Mutating an antibody Fv against a GspE N-terminal domain-containing protein

The target was the type II secretion system protein GspE N-terminal domain-containing protein from unclassified Candidatus Melainabacteria: MTTKKYLLGEILISLGVLTEVQLNLALKKQEEMDAQGKEHKPIGQILLEHGFISPNDLIEAIKIQTKQKEPI

The starting Fv, numbered sequentially along each chain, was: VH: QVQLQQSGAELAKPGASVNLSCKASGYNFTNHKTHWVKQRPGQGLEWIGYIHAKFDFTSYNQQFKDKATLTADKSSSTAYMQLSRLTYEDSSVYYCARLMGPNEEPSPENNVWGTGTTVTVSS VL: DVLMTQIPLSLPVSLGDQASISCRSSQNLLDIFGKSRLEWYLQKPGQSPKLLIYKVSNRASGVPDRFSGSGSGTDFTLKISRVEAEDLGVYYCFQGDLSNSTFGSGTKLEIK

Co-folded model of the target and the binder:
Amino acid sequence: MTTKKYLLGEILISLGVLTEVQLNLALKKQEEMDAQGKEHKPIGQILLEHGFISPNDLIEAIKIQTKQKEPI
Amino acid sequence: QVQLQQSGAELAKPGASVNLSCKASGYNFTNHKTHWVKQRPGQGLEWIGYIHAKFDFTSYNQQFKDKATLTADKSSSTAYMQLSRLTYEDSSVYYCARLMGPNEEPSPENNVWGTGTTVTVSS
Amino acid sequence: DVLMTQIPLSLPVSLGDQASISCRSSQNLLDIFGKSRLEWYLQKPGQSPKLLIYKVSNRASGVPDRFSGSGSGTDFTLKISRVEAEDLGVYYCFQGDLSNSTFGSGTKLEIK
Repeated sequence: MTTKKYLLGEILISLGVLTEVQLNLALKKQEEMDAQGKEHKPIGQILLEHGFISPNDLIEAIKIQTKQKEPI
Repeated sequence: QVQLQQSGAELAKPGASVNLSCKASGYNFTNHKTHWVKQRPGQGLEWIGYIHAKFDFTSYNQQFKDKATLTADKSSSTAYMQLSRLTYEDSSVYYCARLMGPNEEPSPENNVWGTGTTVTVSS
Repeated sequence: DVLMTQIPLSLPVSLGDQASISCRSSQNLLDIFGKSRLEWYLQKPGQSPKLLIYKVSNRASGVPDRFSGSGSGTDFTLKISRVEAEDLGVYYCFQGDLSNSTFGSGTKLEIK
């Protein structure tokens, strides 16, 4: 049974505010931090810190993501 | 090849509603925003809002929140806008568009405008 | 709720003149990394708008190099170094915020 929950990166790319290259760079950074034993950062925070998205972009994407929650 | 085909002109009376359509072809309609824009005769462009069909998500200019309702049909790659409680100020050309995202490069696929639908509100 | 104001509303020129169109936003369009989502469109009579400039200063494909954009923050300028007949029409600045995109008031470039 496939989930209908979209990942934050997918939403941001579909909104046209993020490229796959930028997402992959951020994911690679996340993997490097995890491998170094650092505290895990959510991908959205890494995207903001690298200047790939704005706070408003993140808010809009989160609204979309939370609206796609499964029905109660 | 990439195009947005808009429905024909509408003549309506004050207080009525109209439904405008915008059929996309030549790109993946479901994965992208469709914007709507108003232009009164001899006037500037006013952004109405967008719908993202994949997410069934709409965002509206506050000035149009109680005037326009955006929907989409993924199976026909068609966006719709309903204008309600029409007044003479709603007489305009209405465009649908796929606008370039802030982090995209321009392409034939990501800056595409329909030819517009004229709505005339007259008694 | 970003208001985009253009000056002038009408700009009469002779062919070959330089033209300069100003756009001011009511809010700072710089993000924390110094980027602005400012675009310029041209709408020729009887046509849909066409993208000219994106990200303040980048020309869209096929746009002649006589068009240049500049500015930052709240103040932006479109310049045309030598106006040609095909450049006539109405110019709009546009800010592409996801939640509240806004077109400027428009500047009509026309022959004297």

Every structure and binding outcome here was predicted, and nothing was measured.

1. We began with VL R37F, which replaced a CDR-L1 arginine that formed a salt bridge with target D57. Honestly, the prediction looked like a big step backward, so the starting design remained the parent sequence. The mutant had no reliable binding pose. Phenylalanine cannot pair with a carboxylate, and losing that charge pair probably removed an anchor.

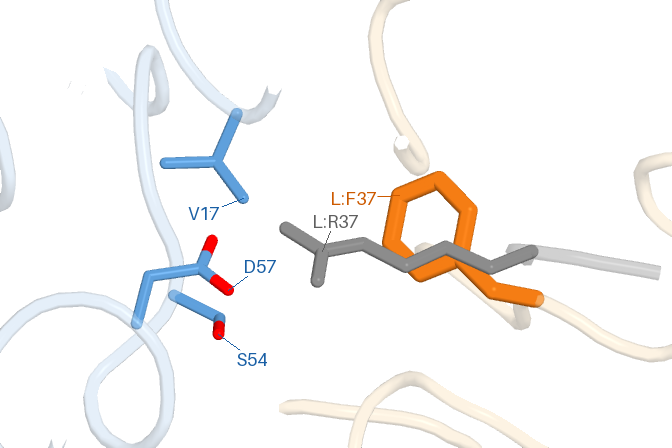
VL R37F near target V17, S54 and D57, with the old side chain gray, the new one orange and target residues blue. The close-ups each come from a single predicted structure, whose polar contacts are dashed; the discussion ignores those that don't recur across predictions.

2. Next came VH Y50S/D56Y/E104L. VH Y50 had hydrogen-bonded to target E60, VH D56 had grazed target K67, and VH E104 had rested on target G16. Incorporating these mutations was predicted to reduce affinity sharply. No dependable pose emerged, leaving the cause unresolved, although serine may have been too short to stand in for tyrosine.

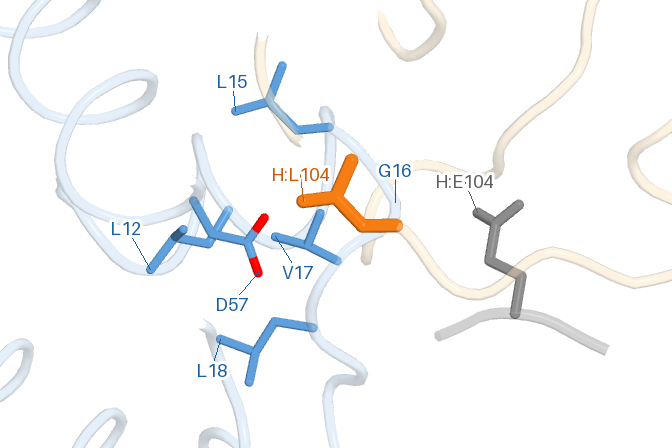
VH E104L, laid onto the parent's pose, near target L15, G16 and V17.

3. VH Y50E/K54R with VL F33I revisited the hydrogen bond to target E60. VH K54 had leaned on target Y6, and VL F33 on target H50 and G51. Set against the target, this mutant showed a large predicted loss in affinity. Its placement was uncertain, but a glutamate facing target E60 could have turned a hydrogen bond into repulsion.

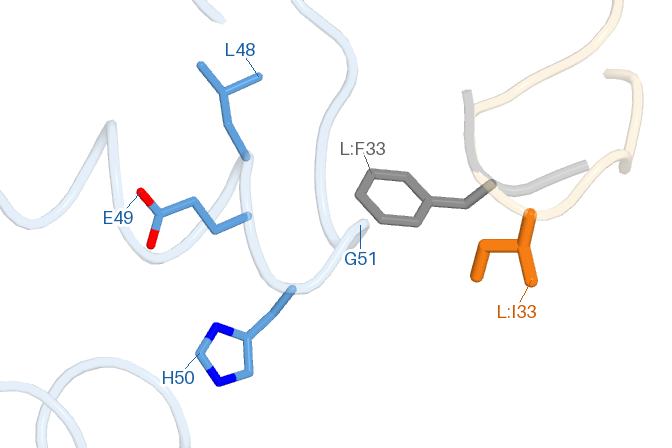
VL F33I, laid onto the parent's pose, near target E49, H50 and G51.

4. VH F57W/N103W came with VL L98I. VH F57 had covered target E60, K63 and I64, while VH N103 had hydrogen-bonded to the backbone of target G16 and V17. VL L98 had touched target L15, V17, D57 and E60. Predicted affinity went far down, and again the complex was poorly defined. The tryptophans may have been too bulky, though no mutation could be singled out.

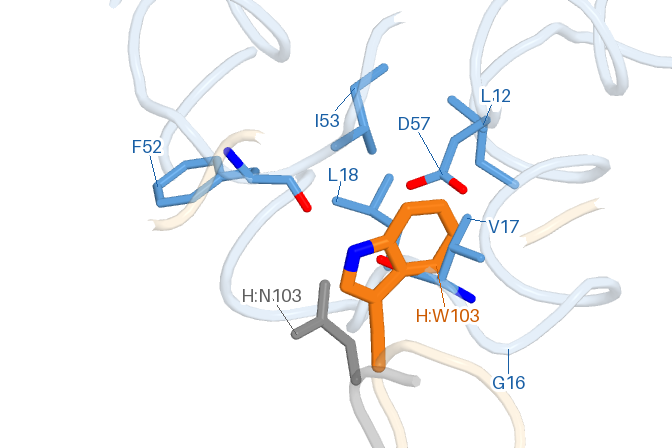
VH N103W, laid onto the parent's pose, near target G16, V17, L18 and F52.

5. VH F57H/N103R with VL F33V returned to the residues facing target E60, G16 and G51, respectively. Frankly, this mutant looked like an improvement in the prediction, and it became the parent sequence. VH H57 hydrogen-bonded to target E60 and still touched I64. VH R103 kept the backbone bond to target G16, lay along V17 and L18, and reached the backbone of F52. VL V33 only brushed the target, and the bonds from VH Y50 to target E60 and VH F55 to target Q68 disappeared. A polar ring and a longer hydrogen-bond donor plausibly outweighed those losses, but the credit was shared.

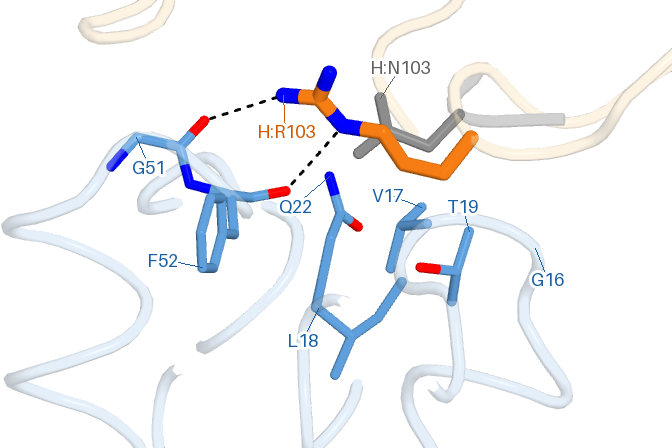
VH N103R near target G16, V17, L18 and F52.

6. To that parent we added VH G101N and VL G34E/L98Q. VH G101 had only skimmed target G16, VL G34 had made no lasting contact, and VL L98 had spanned both greasy and acidic target residues. These mutations were expected to boost affinity, and all were carried forward. VH N101 now rested on target G16, VL E34 grazed target S54, and VL Q98 stayed against target D57 and E60, where an amide probably suited better than leucine. VH K54 also gained a hydrogen bond to target S14.

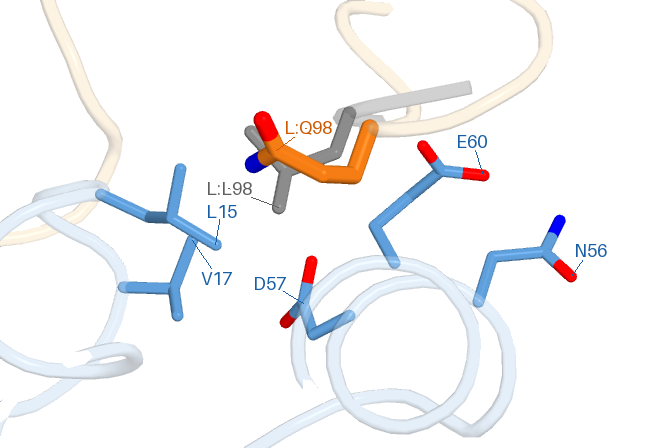
VL L98Q near target L15, V17, D57 and E60.

7. Then came VH N101Q with VL V33Q/N100Q. In the parent, VH N101 had touched target G16, VL V33 had settled along target G51 through S54, and VL N100 had stood clear. The computed result was a loss in affinity. VH Q101 still met target G16, but VL Q33 retained only target G51, and VH K33 lost its backbone bond to target L15. A compact hydrophobic residue may have suited VL position 33 better.

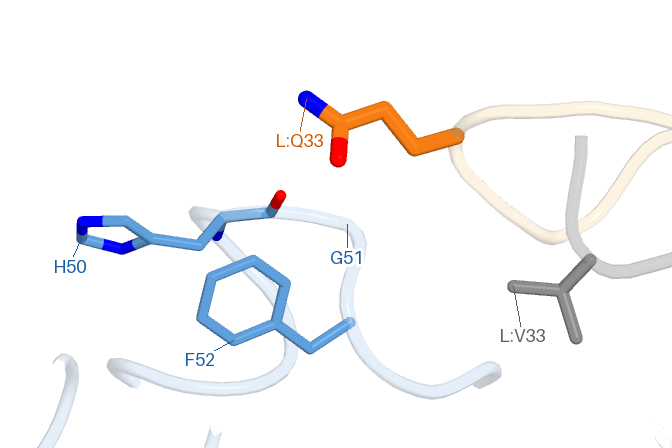
VL V33Q, with the old binder laid onto the new pose, near target H50, G51 and F52.

8. VH F55P/H57F/T58A lay entirely in CDR-H2. VH F55 had nestled among target Y6, I11, S14 and I64, VH H57 had hydrogen-bonded to target E60, and VH T58 had just reached that glutamate. The affinity prediction dropped steeply, with no trustworthy pose. Proline probably could not fill the aromatic ring's place, and phenylalanine could not supply histidine's hydrogen bond.

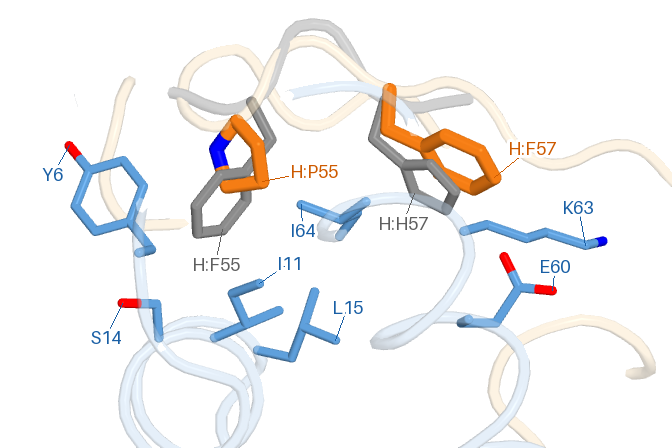
VH F55P/H57F, laid onto the parent's pose, near target Y6, I11, E60 and I64.

9. VH N101G, on its own, restored glycine where asparagine had lain against target G16. In truth, the prediction looked like a major step backward. Glycine scarcely reached target G16, and VH R103 lost its packing there too. This isolated the asparagine's value, which probably came from both touching the target and steadying CDR-H3.

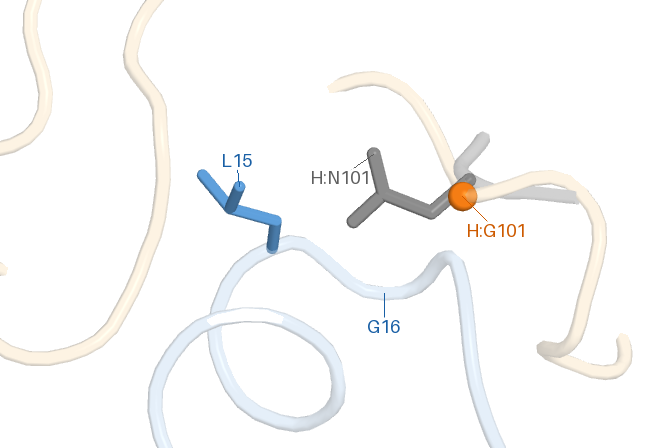
VH N101G near target L15 and G16.

10. We combined VH F55Y/R103K with VL D97L. VH F55 had occupied the patch around target I11, VH R103 had followed target G16 through T19 and bonded to F52, and VL D97 had hydrogen-bonded to target N56. Incorporating these was predicted to cut affinity heavily. VH Y55 added bonds to target S14 and Q68, but VH K103 lost those to the backbone of target V17 and F52. VL L97 held target N56 only through its own backbone, and VL Q98 left the target's acids. Lysine probably could not reproduce arginine's spread of donors, though the blame could not be divided.

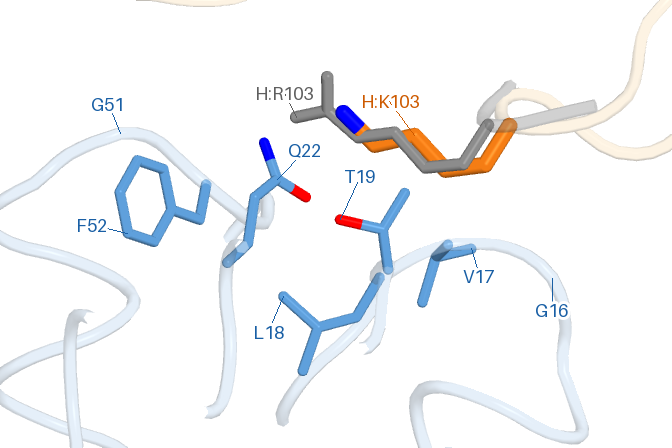
VH R103K near target G16, V17, T19 and F52.

11. In VH N31S/N101Q/P102L, the original residues had grazed target S14, rested on G16 and pressed against V17, respectively. Against the target, the mutant gave a large computed loss in affinity. VH S31 and Q101 kept similar contacts, but VH L102 made only glancing ones, and VL D97 came close to the like-charged target D57. Losing proline may have loosened the loop.

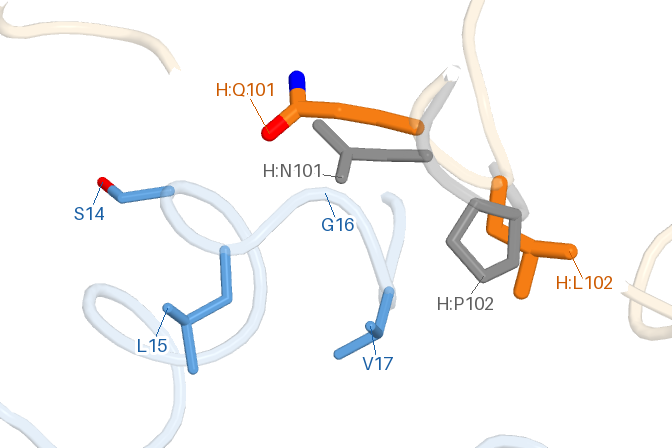
VH N101Q/P102L near target L15, G16 and V17.

12. VH K33G/Y50F came with VL D31H. VH K33 had hydrogen-bonded to the backbone of target L15, VH Y50 had lightly touched target E60, and VL D31 had lacked a regular partner. Predicted affinity went down. Neither new VH residue held the target, VL H31 merely brushed target S54, and VL Q98 lost target D57 and E60. VH H52 and F55 gained contact with target L15, and VH S59 bonded to target E60, apparently without making up the difference.

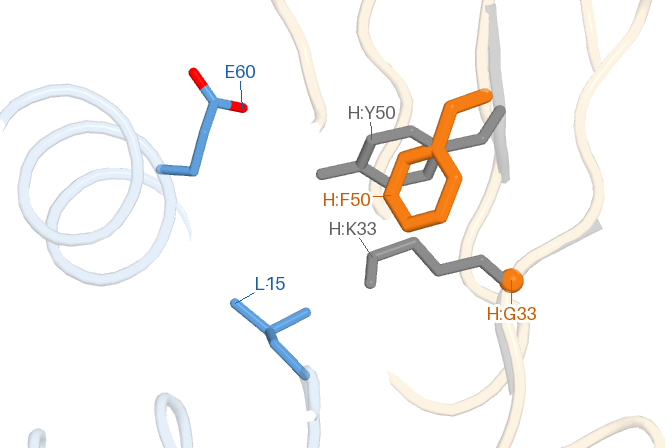
VH K33G/Y50F near target L15 and E60.

13. Next was VH D56E with VL R37L/S99R. VH D56 had formed a salt bridge with target K67, VL R37 another with target D57, and VL S99 a hydrogen bond with target E60. Honestly, the modelled mutant looked like a long step backward. Both original salt bridges vanished, as did the bond from VH K33 to target L15. VL R99 paired with target E60 but sat near the positive K63, so the new charge pair was probably poor compensation.

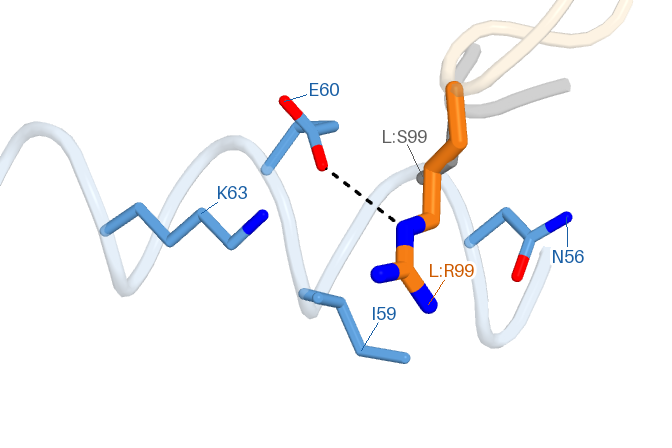
VL S99R near target N56, I59, E60 and K63.

14. VH H52F replaced a histidine that had hydrogen-bonded to the backbone of target S14. This mutation was predicted to boost affinity, and the mutant became the parent sequence. The phenyl ring lay against target S14 and L15, while VL D97 gained a bond to target S54 despite nearing D57. Covering this partly hydrophobic surface was apparently worth more than the histidine's bond.

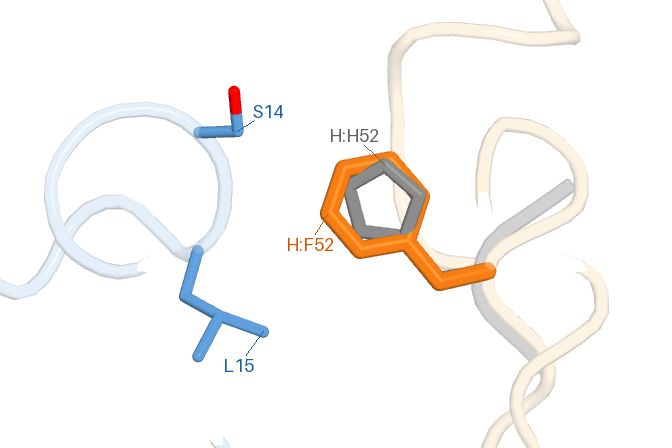
VH H52F near target S14 and L15.

15. VL D97Y changed a CDR-L3 aspartate that had hydrogen-bonded to target S54 and N56 while sitting near D57. The computed verdict was a large loss in affinity. Tyrosine only leaned on target S54, and VL Q98 lost target E60. The aspartate's close-fitting hydrogen bonds seemed to matter more than relief from charge repulsion.

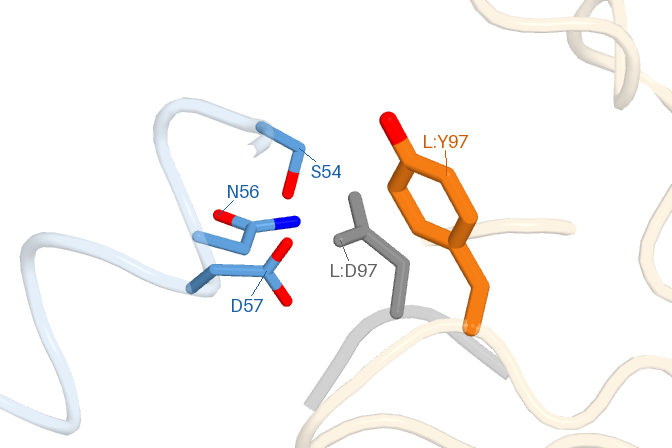
VL D97Y near target S54, N56 and D57.

16. We then tried VH K54R/S59Q with VL R37K. VH K54 had engaged target Y6 and S14, VH S59 had bonded to target E60, and VL R37 had paired with target D57. The affinity prediction fell sharply. Those polar links survived, and VH R54 traded target Y6 for a salt bridge with E10. However, VH K33 lost target L15, and VL D97 lost its bond to target S54. Even conservative mutations may have shifted the fit elsewhere.

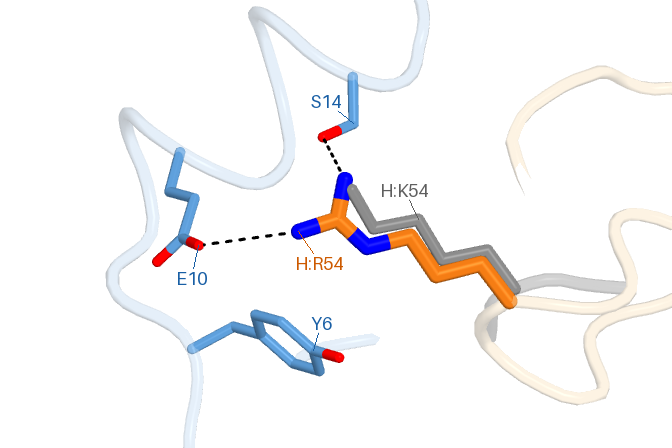
VH K54R near target Y6, E10 and S14.

17. VH P102A replaced the CDR-H3 proline that had pressed against target V17. Candidly, it looked like a step backward in the prediction. Alanine gained a backbone hydrogen bond with target G16 but gave up V17. Proline's ring probably supplied both nonpolar contact and loop stiffness.

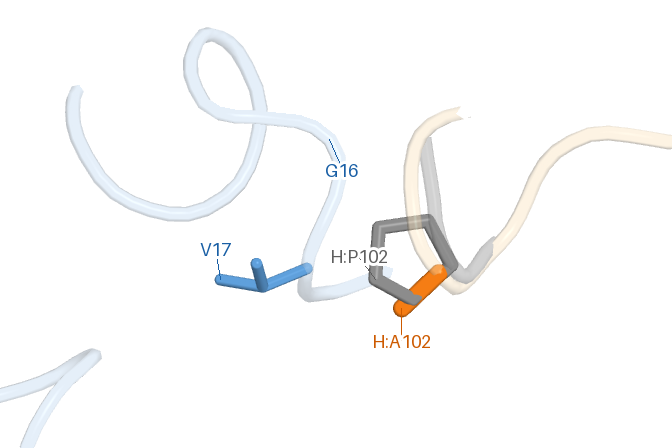
VH P102A near target G16 and V17.

18. VH F52Y/P102T came with VL D97S. VH F52 had covered target S14 and L15, VH P102 had touched target V17, and VL D97 had bonded to target S54 and N56. Together, these mutations were expected to reduce affinity greatly. VH Y52 kept its packing and added a backbone bond to target S14. VH T102 bonded to target G16 but lost V17, VL S97 hardly reached target N56, and VL Q98 lost its bond to target D57. Given the earlier single mutants, the proline and aspartate were the likelier losses.

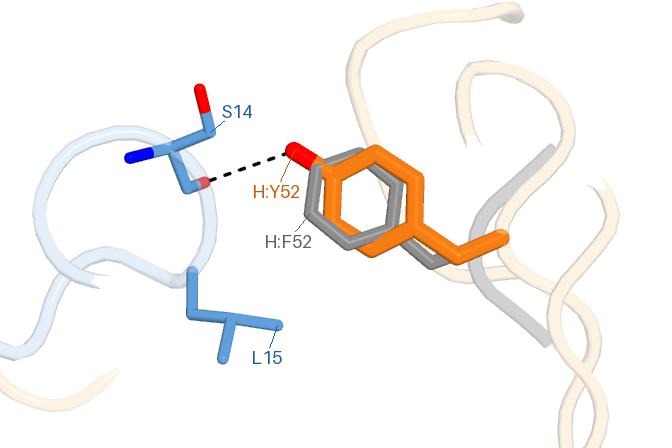
VH F52Y near target S14 and L15.

The best design was therefore mutant 14, carrying VH H52F/F57H/G101N/N103R and VL F33V/G34E/L98Q. It had a confidently modelled interface and was predicted to bind far better than the start.

Its sequence was: VH: QVQLQQSGAELAKPGASVNLSCKASGYNFTNHKTHWVKQRPGQGLEWIGYIFAKFDHTSYNQQFKDKATLTADKSSSTAYMQLSRLTYEDSSVYYCARLMNPREEPSPENNVWGTGTTVTVSS VL: DVLMTQIPLSLPVSLGDQASISCRSSQNLLDIVEKSRLEWYLQKPGQSPKLLIYKVSNRASGVPDRFSGSGSGTDFTLKISRVEAEDLGVYYCFQGDQSNSTFGSGTKLEIK

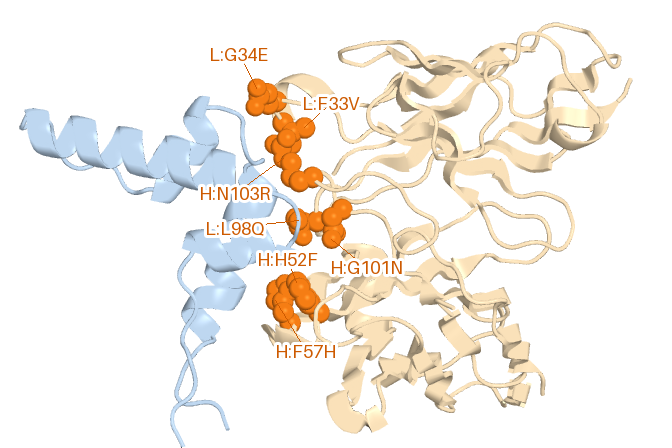
The final complex, with the target pale blue, the binder pale orange and the side chains that differ from the start as orange spheres.

So what did this target want? The predictions favored aromatic rings on its hydrophobic surface, with VH F52 over target S14 and L15, and VH F55 among target Y6, I11 and I64. Along the target's G16 to T19 loop, they favored a small amide at VH 101, proline at VH 102 and an arginine at VH 103 that could reach exposed backbone. The lysines at VH 33 and 54 supplied hydrogen bonds to target L15 and S14.

On the acidic helix, the predictions favored polar partners: VL R37 and Q98 for target D57, and VH Y50, H57 and S59 for target E60. Beside them, VL D97 bonded to target S54 and N56, and the compact VL V33 lay against target I53 and S54. Several of these preferences rested on combined mutations. The clearest things to avoid, from the single mutants, were aromatic replacements for VL R37 or D97 and trimming VH N101 or P102. Extra hydrogen bonds or salt bridges did not raise predicted affinity when those contacts were given up.